The binder covers a patch of the Knr4/Smi1-like domain-containing protein from Acinetobacter that is made mostly of loops and strands, with aromatic and aliphatic side chains lying beside an acidic loop. It is a minibinder of 64 residues in three helices.

Target sequence: MIIQKLKQHFINQNLRINQPTTLLEILKFEQKYEVKLPQIFKEYFILFNGTGEANFGDEGYSFFSLTEFRPTKDLKGLENFPHANCFVFSEFLLWVTAYAVKLDEYGNELGIYEICNTHNKVCHHFEEFISMIMTNNCDHLP

Starting binder sequence: MSSEERRKARKEFKKDLEEFKKKHPKAPSRYESREDHIELLAELAKDNPAAKAFFEAILKKVNG

A model of the two together, with the target as the first chain:
């Protein structure tokens, strides 16, 4: 399973990882933000819950916990980010760039968008993003 | 820059970033501070040619 591989990838780098969250905390999040999370993100938060902001692996990325996972519209400087319903899940080297997932009302991923001077879609699914990091693929990511 | 050279340059730059965090333990990792972080990271990398080249390449890509 890709989430367990991601968790092990950072453990192999001797990176401290967050304490996993619970289904109850996920349900509270979904109620608060009126959103349905994709199954892969629920797995991510329950099995791994990220590395924590500014806690970078060897590739330069940190991955956010559920409490750090926030919509772009709630972040100072991103109130007018051009893509609706985007939640930020990762940052690179203290926000030199960052990445958000766009969701529909049914919990489908609509794309992974970069947050830097440009706001382009870099891939479609969280699984693709994770795979690019674990394989050190620099074609679409720094 | 080869994949191995890039990987090594990332590790060197990560060391500079960790040193920065030790000096500024309460500095927020957030978008509103991005421009200040870019300036600080550039200053940290300036005396290491590999780290400087790596960071300049990153900025060209993300500012594109």

All structures and outcomes here are computed rather than measured, so real binding may differ. Each mutant is made from the running best, initially the starting binder, and compared with it. Edits are always to the binder.

## Mutant 1: L41Q

Leu41, in the binder's second helix, rests against target Leu93. What does L41Q do?

It is predicted to weaken binding and is not kept. The mutant cannot be placed reliably on the target, so its contacts are unknown, but a polar amide is probably a poor partner for leucine.

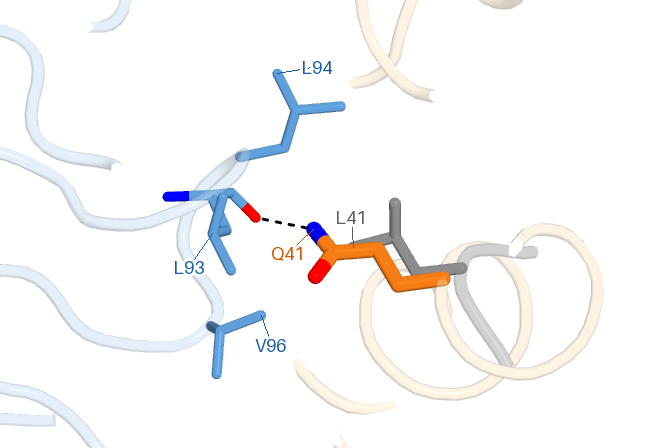
L41Q near target Leu93, Leu94 and Val96, with the old side chain gray, the new one orange and target residues blue. Each close-up shows one of several predicted models, with close polar atoms joined by dashes; a bond that most other predictions lack is treated as absent in the text.

## Mutant 2: R10F

Arg10, in the binder's first helix, touches target Glu59 and hydrogen-bonds to Asn136 and the Pro142 backbone. How does R10F fare?

Predicted affinity is about the same, and Arg10 stays. The ring lies against target Asp58, Glu59, Gly60 and Leu93, so new packing may offset the lost hydrogen bonds.

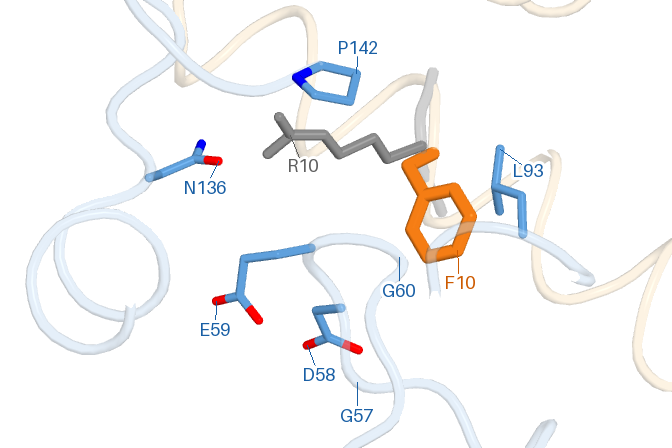
R10F with target Gly57 to Gly60, Leu93, Asn136 and Pro142.

## Mutant 3: L17K and K61F

Binder Leu17, in the first helix, contacts target Phe56 and Leu94. Binder Lys61, in the third, touches target Leu141 and hydrogen-bonds to its backbone and that of Cys138. What follows from L17K with K61F?

Computed binding goes down sharply, and both edits are dropped. No dependable bound structure emerges. A charge placed between nonpolar side chains is a plausible cause, though neither edit is tested alone.

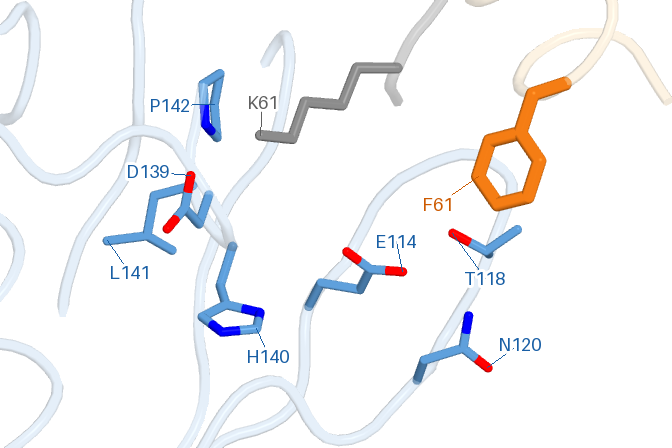
K61F, laid onto the earlier design's pose, near target Asp139 to Pro142.

## Mutant 4: R34Q

From the second helix, binder Arg34 lies against target Trp95, Val96 and Cys116, hydrogen-bonding to Asn117 and the backbones of Trp95 and Val96. What is the effect of R34Q?

It is predicted to destabilize the complex greatly, so Arg34 remains. The mutant's position is uncertain, but glutamine presumably lacks the reach and the array of donors to serve all these partners.

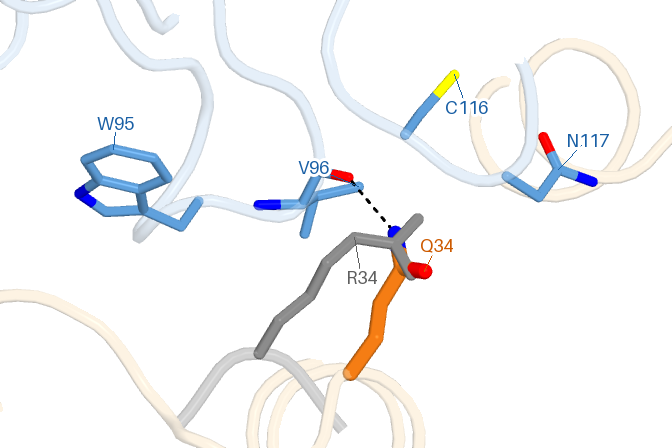
R34Q beside target Trp95, Val96, Cys116 and Asn117.

## Mutant 5: F55Y

Phe55, in the binder's third helix, meets target Val96. What happens when F55Y adds a hydroxyl?

Predicted affinity falls, and the edit is discarded. There is no trustworthy pose to inspect, but the hydroxyl may land in nonpolar surroundings without a hydrogen-bond partner.

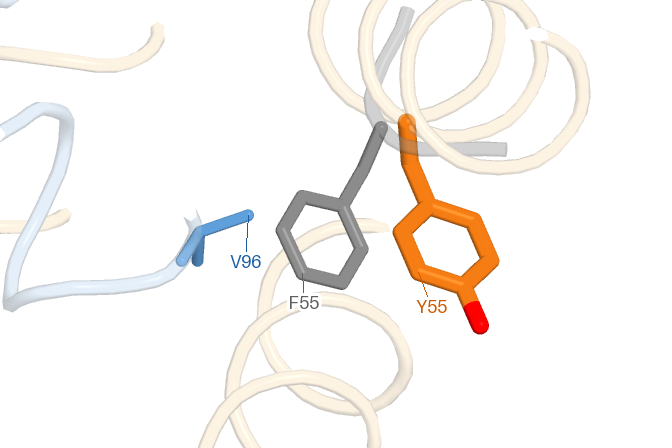
F55Y next to target Val96.

## Mutant 6: E35L

Binder Glu35, in the second helix, makes no consistent contact with the target. How does E35L compare?

It is disfavored by the calculation, and the running best stands. The mutant has no well-defined placement, and the contacts do not explain the loss.

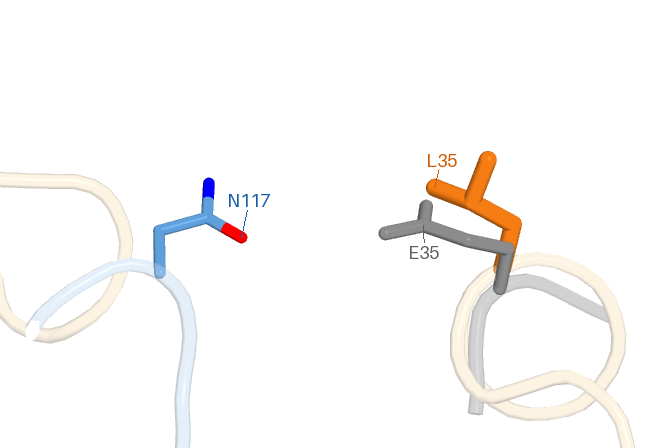
E35L near target Asn117.

## Mutant 7: K21L and H37N

Binder Lys21, in the first helix, touches target Ala54, while binder His37, in the second, touches target Leu94. Each also hydrogen-bonds to its partner's backbone. What do K21L and H37N do together?

They are predicted to strengthen binding greatly, and this mutant becomes the running best. Leu21 only grazes target Ala54, Phe56 and Leu94, while Asn37 preserves the histidine's contacts. Binder Val62 gains target Val96, and binder Leu17 loses Leu94. Leucine may suit this nonpolar neighborhood better than lysine, or asparagine may fit more easily, but the credit cannot be divided.

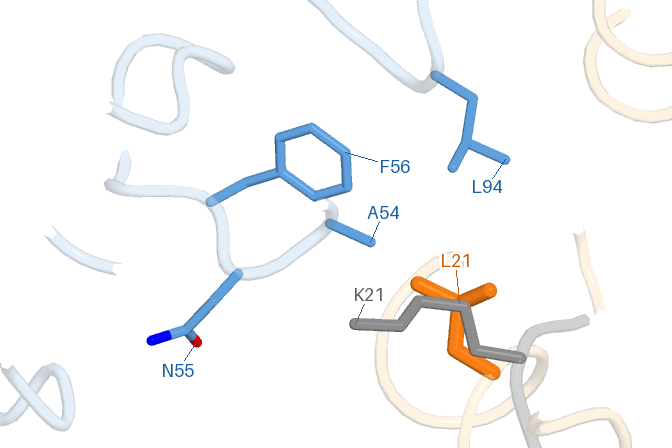
K21L with target Ala54, Asn55, Phe56 and Leu94.

## Mutant 8: S29P and Y31I

In a binder loop, Ser29 hydrogen-bonds to target Glu91 and, through its own backbone, to Trp95. Binder Tyr31, in the second helix, covers target Gly77, Leu78, Trp95 and Ile115. What comes of S29P with Y31I?

Computed binding goes down, and neither edit is kept. Pro29 touches target Leu94 but makes neither hydrogen bond, having no hydroxyl or backbone NH. Ile31 reaches only Leu78 and Trp95. Either loss could be responsible.

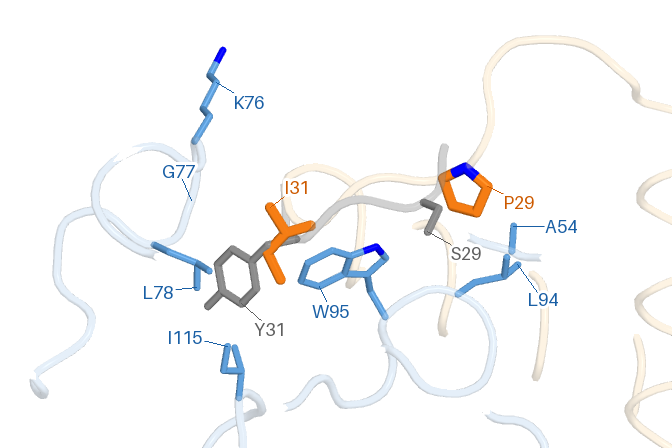
Y31I and S29P with target residues including Gly77, Leu78, Leu94, Trp95 and Ile115.

## Mutant 9: L41F

Binder Leu41 still rests on target Leu93. How does the aromatic edit L41F fare?

It is predicted to destabilize the complex, so leucine stays. Phe41 touches target Leu93, Leu94 and Val96, but binder Val62 loses its contact with Val96. Taken with L41Q, this suggests a site that needs a nonpolar side chain of limited bulk.

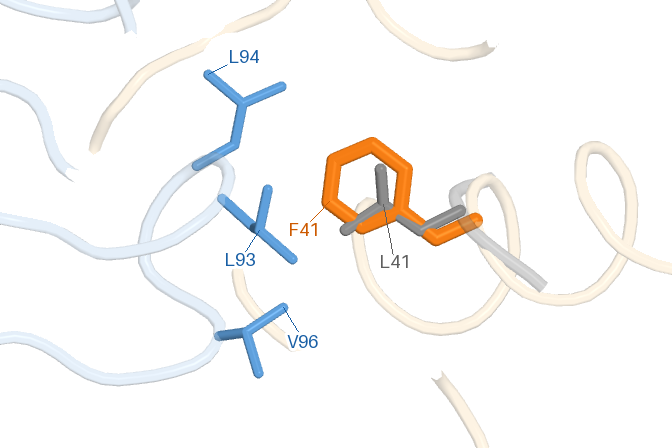
L41F beside target Leu93, Leu94 and Val96.

## Mutant 10: V62F

Binder Val62, in the third helix, contacts target Val96, Thr97 and Cys116 and shares a backbone-to-backbone hydrogen bond with Asn117. What does V62F change?

Computed binding holds roughly level, and valine is retained. Phe62 keeps the hydrogen bond and exchanges Val96 for target Leu141 and Pro142, while binder Lys61 loses its hydrogen bonds. Gains and losses may cancel.

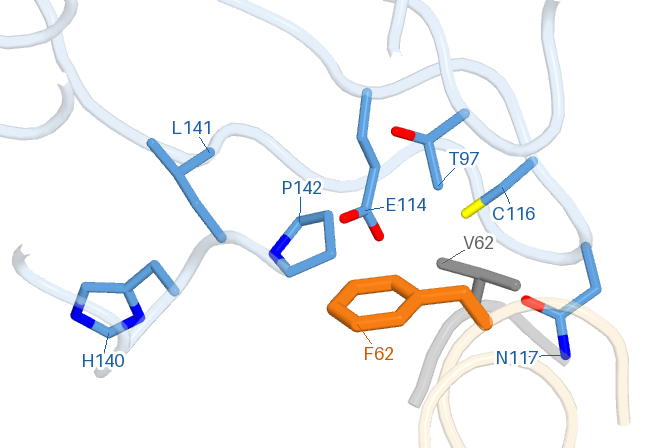
V62F among target Thr97, Cys116, Asn117, Leu141 and Pro142.

## Mutant 11: R34L and I58F

Binder Arg34 engages target Trp95, Val96, Cys116 and Asn117, and binder Ile58, in the third helix, sits against target Phe92 and Pro142. What results from R34L with I58F?

Predicted affinity falls steeply, and both edits are rejected. The model settles on no clear pose. Leucine cannot make arginine's side-chain hydrogen bonds, a likely cause given R34Q, although I58F may contribute.

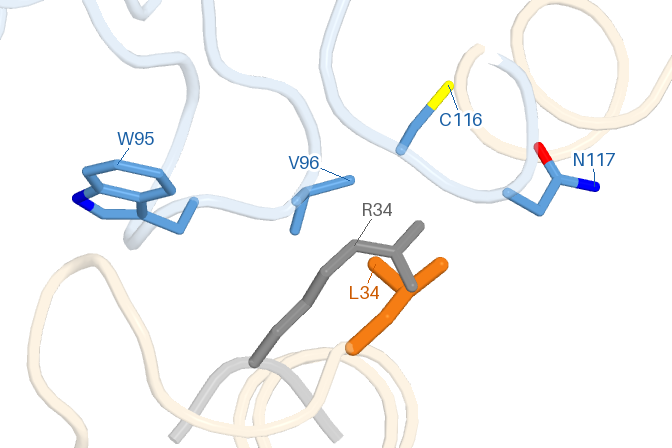
R34L with target Trp95, Val96, Cys116 and Asn117.

## Mutant 12: E32W

Glu32, in the binder's second helix, lies against target Lys76. What does E32W do?

The calculation strongly disfavors it, and Glu32 stays. Trp32 finds no lasting partner. Binder Arg30 gains a salt bridge to target Glu53 and contact with Trp95, but binder Ser29 loses its hydrogen bonds, and binder Arg10 its bond to Pro142. Replacing an acid near lysine with a bulky ring may shift the wider interface.

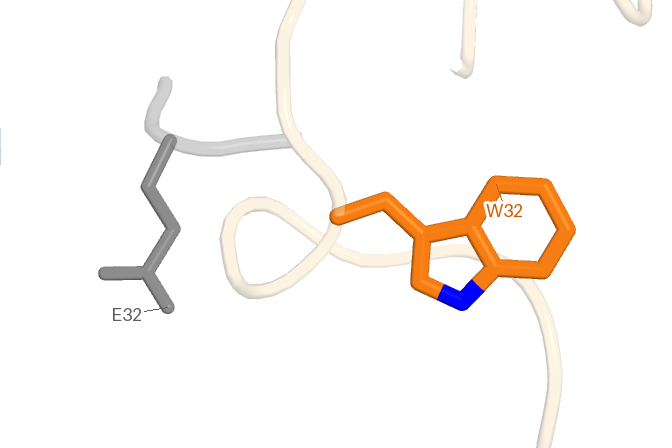
E32W, with the old binder laid onto the new pose and no target residue close enough to draw.

## Mutant 13: S3A

Binder Ser3, early in the first helix, just brushes target Asn136. How does S3A compare?

Predicted affinity is essentially unchanged, and the edit is not carried forward. Ala3 brushes the same residue, suggesting that the hydroxyl contributes little.

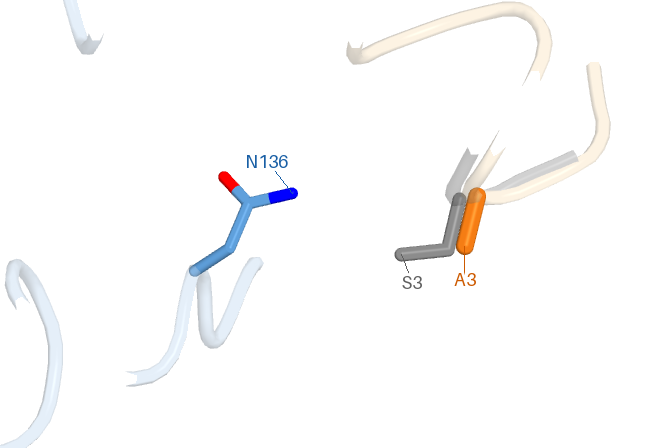
S3A near target Asn136.

## Mutant 14: V62T

Binder Val62 sits among target Val96, Thr97 and Cys116, its backbone bonded to that of Asn117. What happens with V62T, similar in shape but more polar?

Computed binding stays about the same, so valine remains. Thr62 loses Val96 but keeps the other contacts. As with V62F, the backbone bond survives, and it may matter more than the side chain.

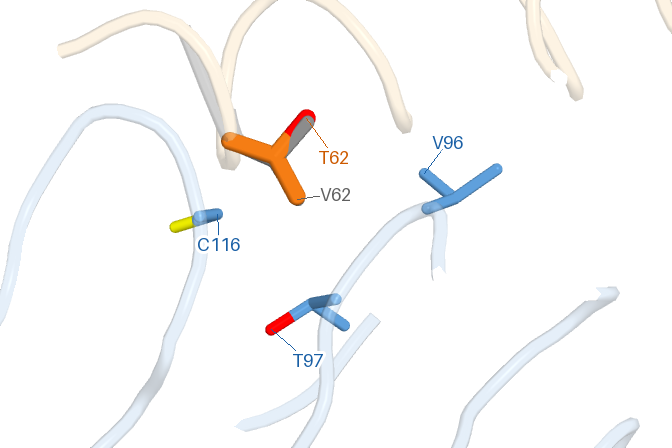
V62T beside target Val96, Thr97 and Cys116.

## Mutant 15: S29Q and N63S

Binder Ser29 hydrogen-bonds to target Glu91 and Trp95. Binder Asn63, in the third helix, touches and hydrogen-bonds to target Asn117. How do S29Q and N63S fare together?

The pair is predicted to weaken binding and is dropped. Gln29 keeps the backbone bond to Trp95 and touches target Ala54 but loses Glu91, while Ser63 hardly reaches Asn117. Side-chain length probably matters for these hydrogen bonds, though neither edit can be singled out.

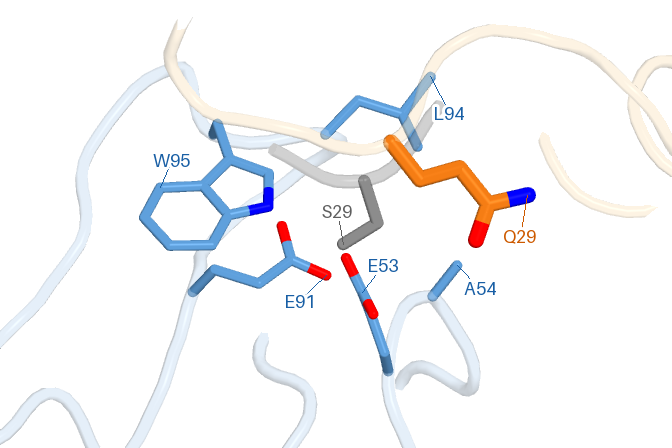
S29Q with target Glu53, Ala54, Glu91, Leu94 and Trp95.

## Mutant 16: Y31N

The ring of binder Tyr31 spans target Gly77, Leu78, Trp95 and Ile115. What is the effect of Y31N?

Predicted affinity falls, and tyrosine stays. Asn31 hydrogen-bonds to the backbone of target Lys76 and still touches Leu78 and Trp95. Like isoleucine earlier, it misses Gly77 and Ile115, suggesting that broad coverage is worth more than the new bond.

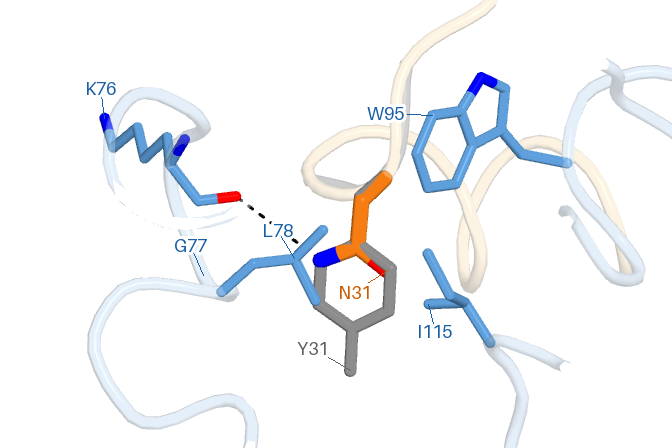
Y31N among target Lys76, Gly77, Leu78, Trp95 and Ile115.

## Mutant 17: K14A

Binder Lys14, in the first helix, runs along target Phe56, Gly57 and Asp58, with a hydrogen bond to the Phe56 backbone and a salt bridge to Asp58. What does K14A do?

Computed binding goes up, making this the running best. Ala14 touches only Asp58, and binder Arg10 loses its hydrogen bond to target Asn136, so the contacts do not explain the gain. Perhaps lysine's bonds do not repay the cost of immobilizing it and stripping away its water.

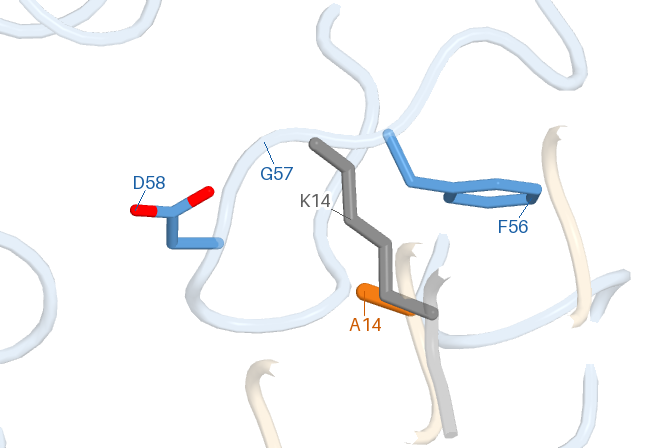
K14A beside target Phe56, Gly57 and Asp58.

## Mutant 18: E18Q

Binder Glu18, in the first helix, has no regular partner on the target. What follows from E18Q?

It is predicted to stabilize the complex and is kept. Gln18 lies against target Asn55 and Phe56, hydrogen-bonding to Asn55 and the Phe56 backbone. The likely advantage is that an amide can donate hydrogen bonds, unlike a carboxylate, and brings no negative charge to this acidic loop.

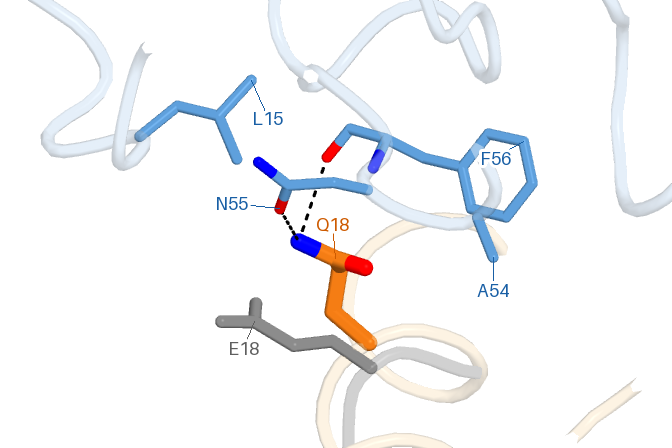
E18Q with target Leu15, Ala54, Asn55 and Phe56.

## The resulting design

Mutant 18 is the best overall. It carries K14A, E18Q, K21L and H37N, its interface is modelled with confidence, and its predicted binding is far stronger than that of the starting binder.

Final binder sequence: MSSEERRKARKEFAKDLQEFLKKHPKAPSRYESREDNIELLAELAKDNPAAKAFFEAILKKVNG

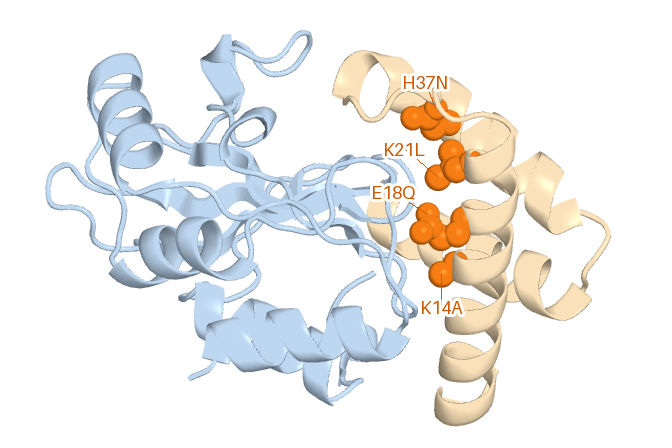
The final complex, with the target pale blue, the binder pale orange and the side chains changed by K14A, E18Q, K21L and H37N as orange spheres.

The predictions favor a binder that surrounds the target's nonpolar stretch from Phe92 to Val96. On the binder, that means arginine at 34 to bond with the target backbone and Asn117, a broad ring such as tyrosine at 31, leucine at 41 and phenylalanine at 55. Glutamate at 32, beside target Lys76, is much preferred to tryptophan. Binder Leu17, Ser29, Ile58 and Asn63 also line the interface and seem worth keeping, though they are edited only in pairs.

Facing the target's acidic loop, the calculation favors alanine over lysine at binder position 14 and glutamine over glutamate at 18. It also favors leucine at 21 together with asparagine at 37. Positions 3, 10 and 62 tolerate the edits tried, with no predicted gain.

The predictions argue against shortening binder Arg34 or Tyr31, adding polarity at 41 or 55, adding bulk at 32 or 41, and placing leucine at 35. They also caution against judging an edit by its contacts alone, since Phe41 touches more of the target and is disfavored, while Ala14 touches less and is favored.